# Side-chain changes in a minibinder against endonuclease III

The target was bacterial endonuclease III, a DNA repair enzyme, and the binder was a helical protein of 93 residues.

Target sequence: MTREKVREEPDLRKSERARIILNELKKLYPDAGCTLDFTSPLELLIATQLAAQCTDARVNIVTKDLFKKYPNVEAYAAADLQELEKDIRSTGFFRNKAKNIKECCTRLLTHYNGKVPGNMEDLLSLPGVGRKTANVVLSTVFSKPGVIVDTHCTRLSNRLGLTKSTNPDIIEKDLMKLLPQSEWANFSHRLVYHGRAVCQARKPKCDICGIRSYCTYYKKAIK

Starting design: NEKEALQKFLIPFNELAEEGFTFEELRKFLEEMRKRFKDNPKIKEVIEKMIKKAEELMEKNGGGDPKKSLDELLIFVMDGFEKMFEILEEEEQ

A model of the two together, with the target as the first chain:
Amino acid sequence: MTREKVREEPDLRKSERARIILNELKKLYPDAGCTLDFTSPLELLIATQLAAQCTDARVNIVTKDLFKKYPNVEAYAAADLQELEKDIRSTGFFRNKAKNIKECCTRLLTHYNGKVPGNMEDLLSLPGVGRKTANVVLSTVFSKPGVIVDTHCTRLSNRLGLTKSTNPDIIEKDLMKLLPQSEWANFSHRLVYHGRAVCQARKPKCDICGIRSYCTYYKKAIK
Amino acid sequence: NEKEALQKFLIPFNELAEEGFTFEELRKFLEEMRKRFKDNPKIKEVIEKMIKKAEELMEKNGGGDPKKSLDELLIFVMDGFEKMFEILEEEEQ
């Protein structure tokens, strides 16, 4: 009576849906990538820290002048804290951001010869740098694949039924199991693009969503 | 606890900031925050200043939502969040 359970409908559906969603997002957003402006690993590290609780668009406005005023790690480490606070104020949470940036750059000088390290452990040792920031830096400027879990990734991966967790570390692991390693960073970027344009938090535009046929949120909405 | 509650308000705030908002939408968001923190006078005062700022900018613009005034309000609200977190950090000590 017992048959081989090579395939469970929920697991096969999730894994199969993940591959279909991946391929459809690649068609929709072929040029998806990091939307922060930068010219160096340091500039990306700073911009990503400023992007906490802030839009990439606003960060790019701020960094246009910021990166000219502070051209290297030494300039940030030696910065007057109150002046740095003023320079980044419009990104919000600017007192903590300024403190973290200054301390981060001091640690880069004292522990990493003034260079942004290209591995997870060393990046996580930096003040104000979590897994999301580290994965952005590693995947963007060190060619090391990673899943970038932001609010878009969290919302869309849950709506699509690819995870049941709201914990970023668990979401990261869940998506890594479903996707080829070569696709982790770009899938994350495509979720950002889709989350901005279509699958918005307050009112998802499911009527124009090109992946709604594979979305558990949408299937529940039309019942 | 109040610190965790305040952190949860950051999610819908950042959604408003990214997706775009009207003065009325942000004002309604601030009213929800005021209701949640009604029993903390220091936090309530910060929120009430944000609501007053929103109302002043709404009146100044004759009911329109000019981008510069919305950006000014957004920055003011972000400063207010930082002040509220500072207050809650001190109360935990």
């Amino acid at each position: 009576m017992t048959r081989e359970k090579v395939r469970e409908e929920p697991d096969l559906r999730k894994s199969e849906r993940a591959r279909i969603i991946l391929n459809e997002l690649k068609k929709l957003y072929p040029d998806a990538g990091c939307t922060l402006d930068f010219t160096s690993p340091l500039e990306l590290l700073i911009a990503t820290q400023l992007a906490a609780q802030c839009t990439d668009a606003r960060v790019n406005i701020v960094t246009k002048d910021l990166f000219k005023k502070y051209p290297n790690v030494e300039a940030y480490a030696a910065a007057d804290l109150q002046e740095l606070e003023k320079d980044i104020r419009s990104t919000g949470f600017f007192r903590n951001k300024a403190k973290n940036i200054k301390e981060c750059c001091t640690r880069l000088l004292t522990h990493y010869n003034g260079k942004v390290p290209g591995n997870m452990e060393d990046l996580l040792s930096l003040p104000g740098v979590g897994r999301k920031t580290a994965n952005v830096v590693l995947s963007t400027v060190f060619s090391k694949p990673g899943v970038i879990v932001d609010t878009h990734c969290t919302r869309l991966s849950n709506r699509l039924g690819l995870t049941k967790s709201t914990n970023p570390d668990i979401i990261e692991k869940d998506l890594m199991k479903l996707l080829p390693q070569s696709e982790w960073a770009n899938f994350s970027h495509r979720l950002v693009y889709h989350g901005r344009a279509v699958c918005q938090a307050r009112k998802p535009k499911c009527d124009i969503c090109g992946i709604r046929s594979y979305c558990t949120y949408y299937k529940k909405a039309i019942k | 606890n109040e610190k965790e509650a305040l952190q949860k308000f950051l999610i819908p705030f950042n959604e408003l900031a990214e997706e775009g908002f009207t003065f009325e939408e942000l004002r309604k968001f601030l009213e929800e925050m005021r209701k949640r923190f009604k029993d903390n006078p220091k936090i309530k005062e910060v929120i009430e200043k944000m609501i007053k700022k929103a109302e002043e900018l709404m009146e100044k613009n004759g009911g329109g939502d000019p981008k510069k005034s919305l950006d000014e309000l957004l920055i003011f609200v972000m400063d207010g969040f930082e002040k509220m977190f500072e207050i809650l950090e001190e109360e935990e000590q």

All structures and binding effects described here were computed, and none was measured.

The starting design met the target mainly through helices 1 and 4. On helix 1, Glu18 reached the target's Thr55, His152 and Arg196, while Glu19 lay along the target loop from Gln200 to Arg202. On helix 4, Asp71, Asp79, Glu82 and Glu86 formed salt bridges with target arginines. The binder's Leu10, Phe81, Glu82 and Phe85 gathered around the target's Phe93. This sequence was the first working design, meaning the best so far, and each step was made on and compared with the working design of the moment.

## Step 1: Leu74Lys

Leu74, on binder helix 4, only grazed the target's Arg58. Against the target, the Leu74Lys form was predicted to perform worse than the working design. Lys74 found no lasting contact, and the binder's Met78 lost touch with the target's Thr91. A positive charge beside Arg58 was probably unfavorable, and the change was dropped.

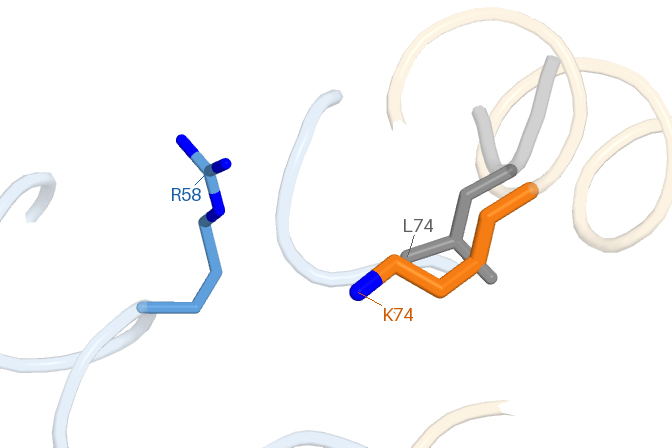
Leu74Lys near the target's Arg58, with the old side chain in gray, the new one in orange and target residues in blue. Dashes in these pictures mark polar contacts in a single prediction; only those that persist from model to model count as bonds in the text.

## Step 2: Glu18Gln + Glu82Lys

The binder's Glu18 hydrogen-bonded to the target's His152 and paired with Arg196. Glu82, on helix 4, paired with the target's Arg95 and hydrogen-bonded to the backbone of Phe94 and Arg95. One would expect this variant to bind far more weakly than the working design. No reliable binding geometry emerged. Lysine beside Arg95 was a plausible cause, but the changes could not be separated, and neither was kept.

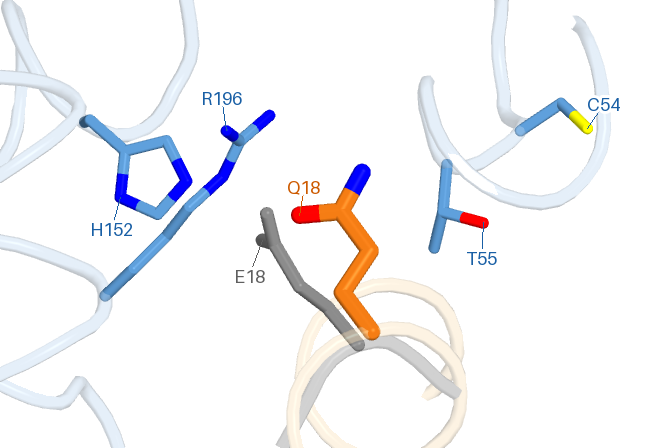
Glu18Gln overlaid on the working design's pose, with the target's Cys54, Thr55, His152 and Arg196.

## Step 3: Glu82Ile

Besides its polar bonds, the binder's Glu82 rested against the target's Phe93 and Arg95. With Glu82Ile, the binder was predicted to hold the target much less firmly. The complex could not be modelled with confidence. Isoleucine cannot accept hydrogen bonds from the backbone NH groups at the start of a helix, which was probably the carboxylate's role here. Glu82 stayed.

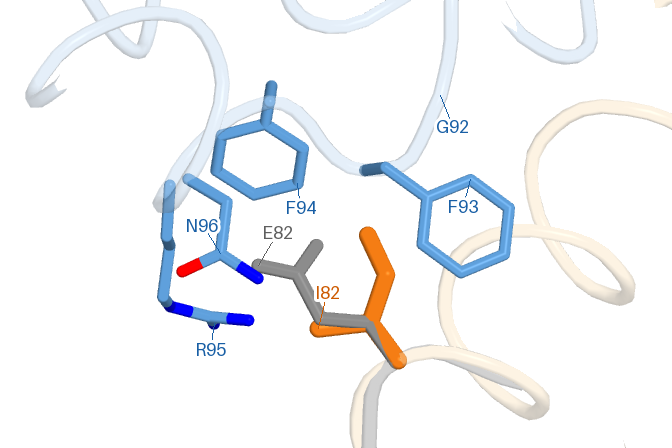
Glu82Ile overlaid on the working design's pose, with target residues Gly92 to Asn96.

## Step 4: Glu18Gly

Glu18, on binder helix 1, spanned the target's Thr55, His152 and Arg196. Predicted affinity after Glu18Gly stood far below that of the working design, and the binder's placement became uncertain. Glycine left no side chain for this polar site and may also have loosened the helix. The change was discarded.

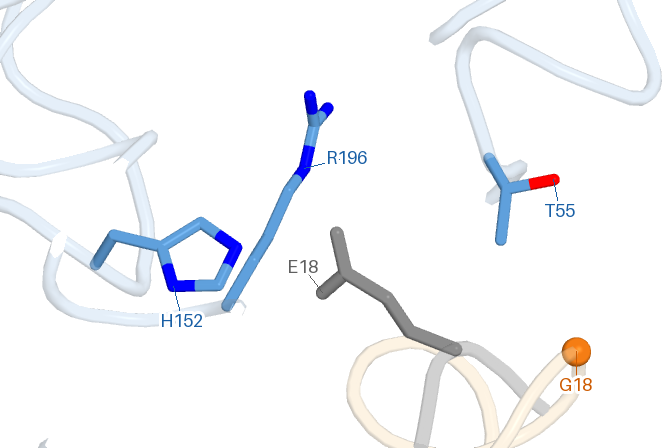
Glu18Gly overlaid on the working design's pose, with the target's Thr55, His152 and Arg196.

## Step 5: Glu82Tyr

The binder's Glu82, which bonded to the target's Phe94 backbone and to Arg95, was exchanged for an aromatic residue. The Glu82Tyr variant showed greatly reduced binding in the prediction, with no dependable pose. A hydroxyl on a bulky, neutral ring was apparently a poor substitute for a compact carboxylate. Glutamate was retained.

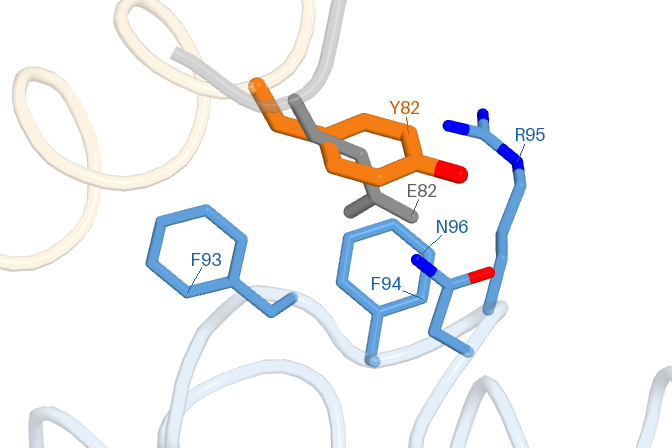
Glu82Tyr beside the target's Phe93, Phe94, Arg95 and Asn96.

## Step 6: Met78Leu + Phe81Leu

On binder helix 4, Met78 lay against the target's Thr91 and Gly92, and Phe81 against Phe93. With both leucines in place, computed binding was far stronger than for the working design. Leu78 now touched Gly92 and Phe93, while Leu81 kept the contact with Phe93. Leucine may have fitted more snugly around the target's ring, though neither change could be credited alone. The pair entered the working design.

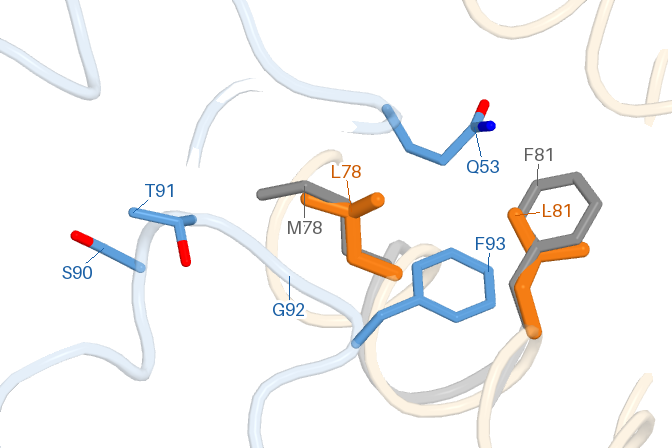
Met78Leu + Phe81Leu with the target's Gln53 and Ser90 to Phe93.

## Step 7: Leu81Asn

The binder's new Leu81 sat against the target's Phe93. The Leu81Asn form was predicted to perform far worse than the working design. Asn81 made no persistent contact, and neighboring Leu78 also lost Phe93. A salt bridge appeared between the binder's Glu15 and the target's Arg155, but evidently did not compensate. The polar amide probably disrupted the hydrophobic cluster, so Leu81 remained.

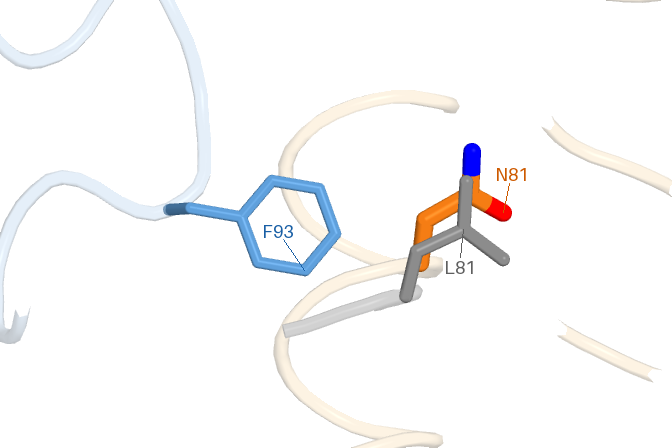
Leu81Asn next to the target's Phe93.

## Step 8: Leu74Ala + Asp79Met

On binder helix 4, Leu74 brushed the target's Arg58, and Asp79 formed a salt bridge with Arg89. One would expect this variant to bind much more weakly than the working design. Ala74 had no stable partner, Met79 merely leaned on Arg89, and the binder's Asp71 lost its bridge to Arg58. Weaker charge pairing was a likely reason, although the share of each change was unknown. Both were set aside.

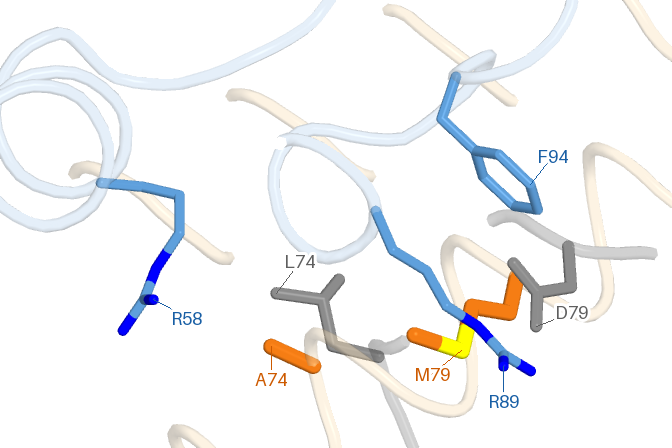
Leu74Ala + Asp79Met with the target's Arg58, Arg89 and Phe94.

## Step 9: Glu19Asp + Glu82Met

The binder's Glu19 hydrogen-bonded to the backbone of the target's Ala201 and Arg202 and paired with the Arg202 side chain. Glu82 now bonded to the target backbone from Phe94 to Asn96. With both changes, the binder was predicted to hold the target far less firmly, and no convincing pose was found. Given steps 3 and 5, losing Glu82 could have been enough, leaving the effect of the shorter Asp19 unresolved. Neither was adopted.

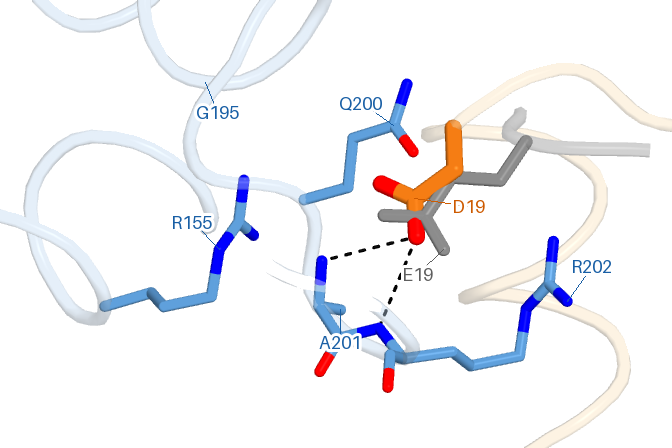
Glu19Asp with the target's Arg155, Gly195 and Gln200 to Arg202.

## Step 10: Asn14Leu + Glu19Arg

On binder helix 1, Asn14 hydrogen-bonded to the target's Gln53, and Glu19 engaged the loop bearing Arg202. Computed affinity after these changes stood far below that of the working design. The binder had no well-defined position. Leucine could not form Asn14's hydrogen bond, and arginine brought like charge toward Arg202, so either could have contributed. The working design was left as it was.

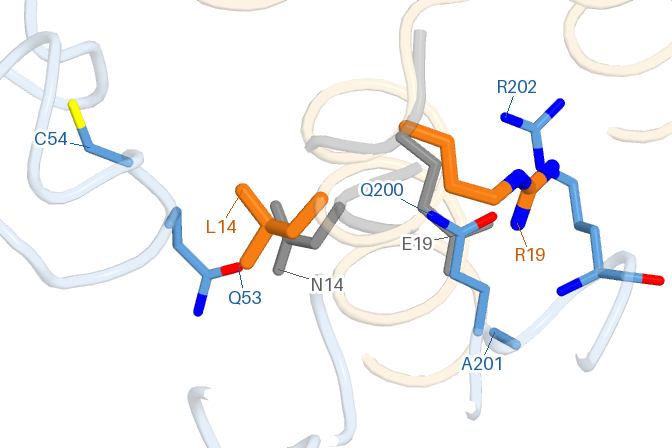
Asn14Leu + Glu19Arg overlaid on the working design's pose, with the target's Gln53, Cys54 and Gln200 to Arg202.

## Step 11: Glu18Asn

The binder's Glu18 still bonded to the target's His152 and paired with Arg196. The Glu18Asn variant showed essentially unchanged predicted binding. Asn18 only skimmed the target's Thr55, Thr151 and His152, and the binder's Leu10, Asn14 and Leu16 each lost contact with a target side chain. The contacts did not explain this tolerance, which suggested that the salt bridge was dispensable. With no gain, Glu18 was kept.

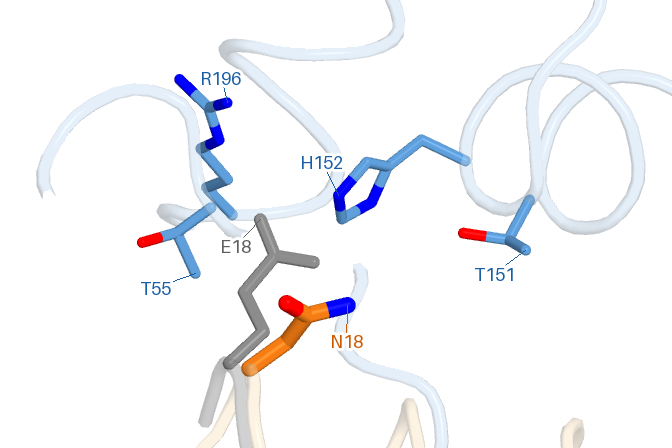
Glu18Asn among the target's Thr55, Thr151, His152 and Arg196.

## Step 12: Leu10Glu + Glu19His

On binder helix 1, Leu10 touched the target's Phe93, and Glu19 ran along Gln200 to Arg202. With Leu10Glu + Glu19His in place, modelled binding was far weaker than for the working design. No trustworthy complex resulted. The pair put a charge by the hydrophobic cluster and removed a carboxylate from the loop, and either might have been responsible. Both were dropped.

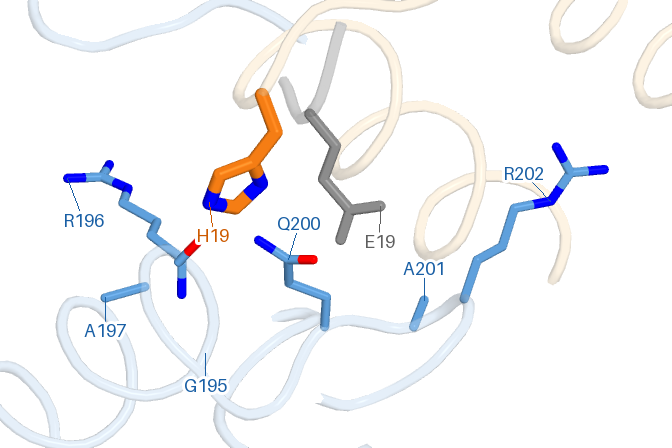
Glu19His with the target's Gly195 to Ala197 and Gln200 to Arg202.

## Step 13: Leu74Tyr

The binder's Leu74 was still only at the edge of the target's Arg58. The Leu74Tyr form was predicted to perform better than the working design. Tyr74 lay against Arg58 and hydrogen-bonded to the backbone of the target's Thr55. Elsewhere, the binder's Leu78 lost Phe93, and Glu82 traded its backbone bond to Asn96 for one to Phe93. Tyrosine probably supplied the reach that leucine lacked without lysine's positive charge, and it was carried forward.

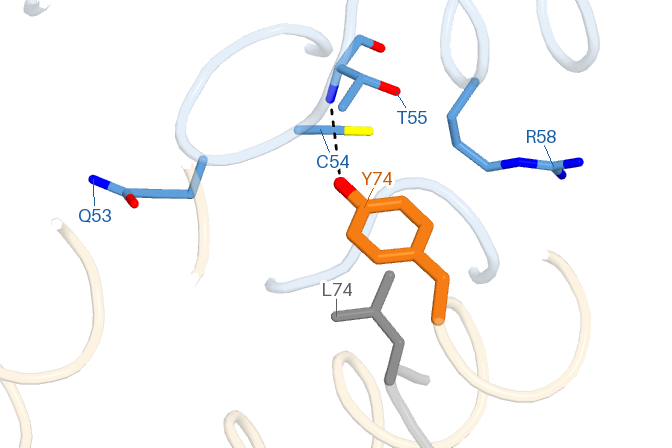
Leu74Tyr with the target's Gln53, Cys54, Thr55 and Arg58.

## Step 14: Pro12Glu

Pro12, within binder helix 1, had no regular contact with the target. One would expect the Pro12Glu variant to bind more tightly than the working design. Glu12 formed a salt bridge with the target's Arg202, while the binder's Glu19 lost its own. The binder's Ile11 gained contact with Thr151, and Asn14 shifted to the Gln53 backbone and Cys54. Both the new charge and the removal of a helix-distorting proline may have helped. Glu12 joined the working design.

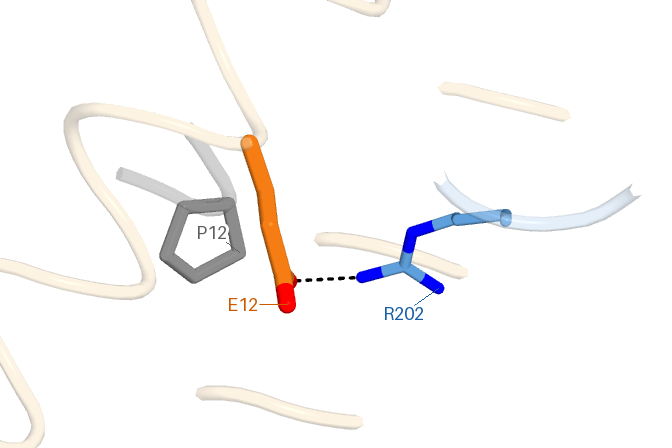
Pro12Glu near the target's Arg202.

## Step 15: Glu15Tyr + Glu19Met

On binder helix 1, Glu15 by now hydrogen-bonded to the target's Thr151 and paired with Arg155, and Glu19 bonded to the Ala201 backbone. With these changes, the binder was predicted to hold the target much less firmly. Tyr15 touched His152, Gln200 and Ala201 and bonded to the Ala201 backbone, while Met19 rested on Arg196 and Gln200. The new contacts apparently could not make up for removing acids from a basic surface. The pair, whose separate effects were unknown, was not kept.

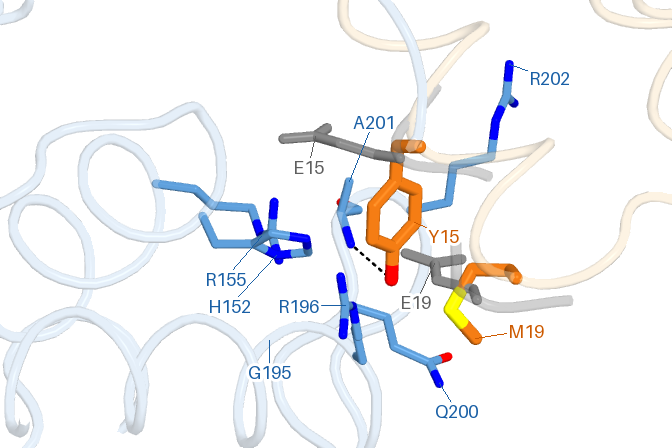
Glu15Tyr + Glu19Met with the target's His152, Arg155, Arg196 and Gln200 to Arg202.

## Step 16: Glu18Met

The binder's Glu18 touched the target's Thr55, bonded to His152 and paired with Arg196. Predicted affinity after Glu18Met stood far below that of the working design. Met18 lay against His152 and bonded to Arg196 only through its own backbone. Since asparagine had been tolerated and glycine had not, the site seemed to favor a polar side chain, charged or neutral. Glu18 stayed.

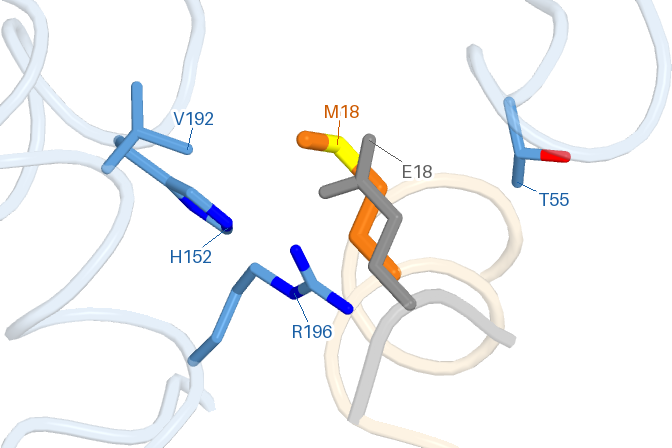
Glu18Met among the target's Thr55, His152, Val192 and Arg196.

## Step 17: Ile75Glu

Ile75, on binder helix 4, nestled against the target's Arg58 and Ser90. The Ile75Glu variant showed sharply reduced computed binding. Glu75 kept the Ser90 contact and paired with Arg58, but the binder's Asp71 lost its bridge to that arginine, and Glu19 lost its bond to Ala201. The change seemed to give up hydrophobic contact merely to relocate a salt bridge, and it was discarded.

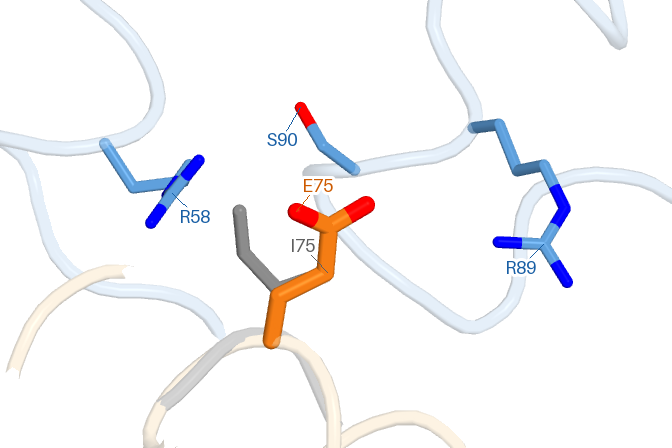
Ile75Glu with the target's Arg58, Arg89 and Ser90.

## The resulting design

The best design came from step 14 and carried Pro12Glu + Leu74Tyr + Met78Leu + Phe81Leu. It was predicted to bind far better than the start, with a confidently modelled interface.

Final sequence: NEKEALQKFLIEFNELAEEGFTFEELRKFLEEMRKRFKDNPKIKEVIEKMIKKAEELMEKNGGGDPKKSLDELYIFVLDGLEKMFEILEEEEQ

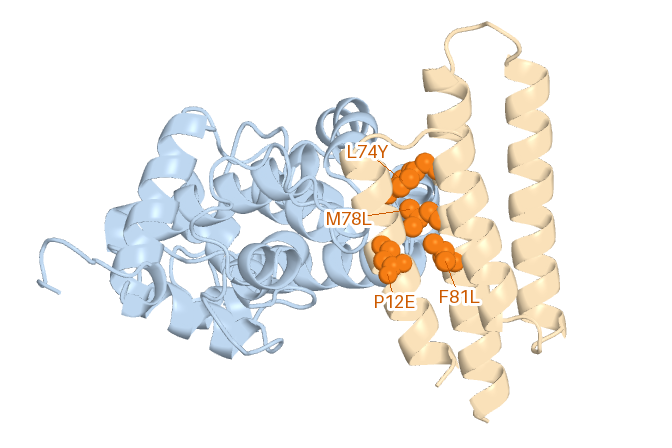
The whole final complex, with the target in pale blue, the binder in pale orange and side chains that differ from the start as orange spheres.

## What the target wanted

The predictions favored acidic helices with well-placed hydrophobic residues. The clearest preference was for glutamate at binder position 82, bonding to the target backbone around Phe93. Position 18 needed a polar side chain near the target's His152, either glutamate or asparagine. Glu12 usefully faced the target's Arg202. The binder's Glu15, Glu19 and Asp79 appeared worth keeping, though each was changed only in combination. Its Asp71 and Glu86 also paired with target arginines but were never varied.

Around the target's Thr91 to Phe93, the models favored leucines at binder positions 78 and 81, flanked by Leu10 and Phe85. Beside the target's Arg58, they favored Ile75 and a tyrosine at 74 able to reach the Thr55 backbone.

The predictions argued against replacing Glu82, against glycine or methionine at 18, lysine at 74 and asparagine at 81. They also disfavored an acid at 75, where it appeared to compete with Asp71 for the same target arginine.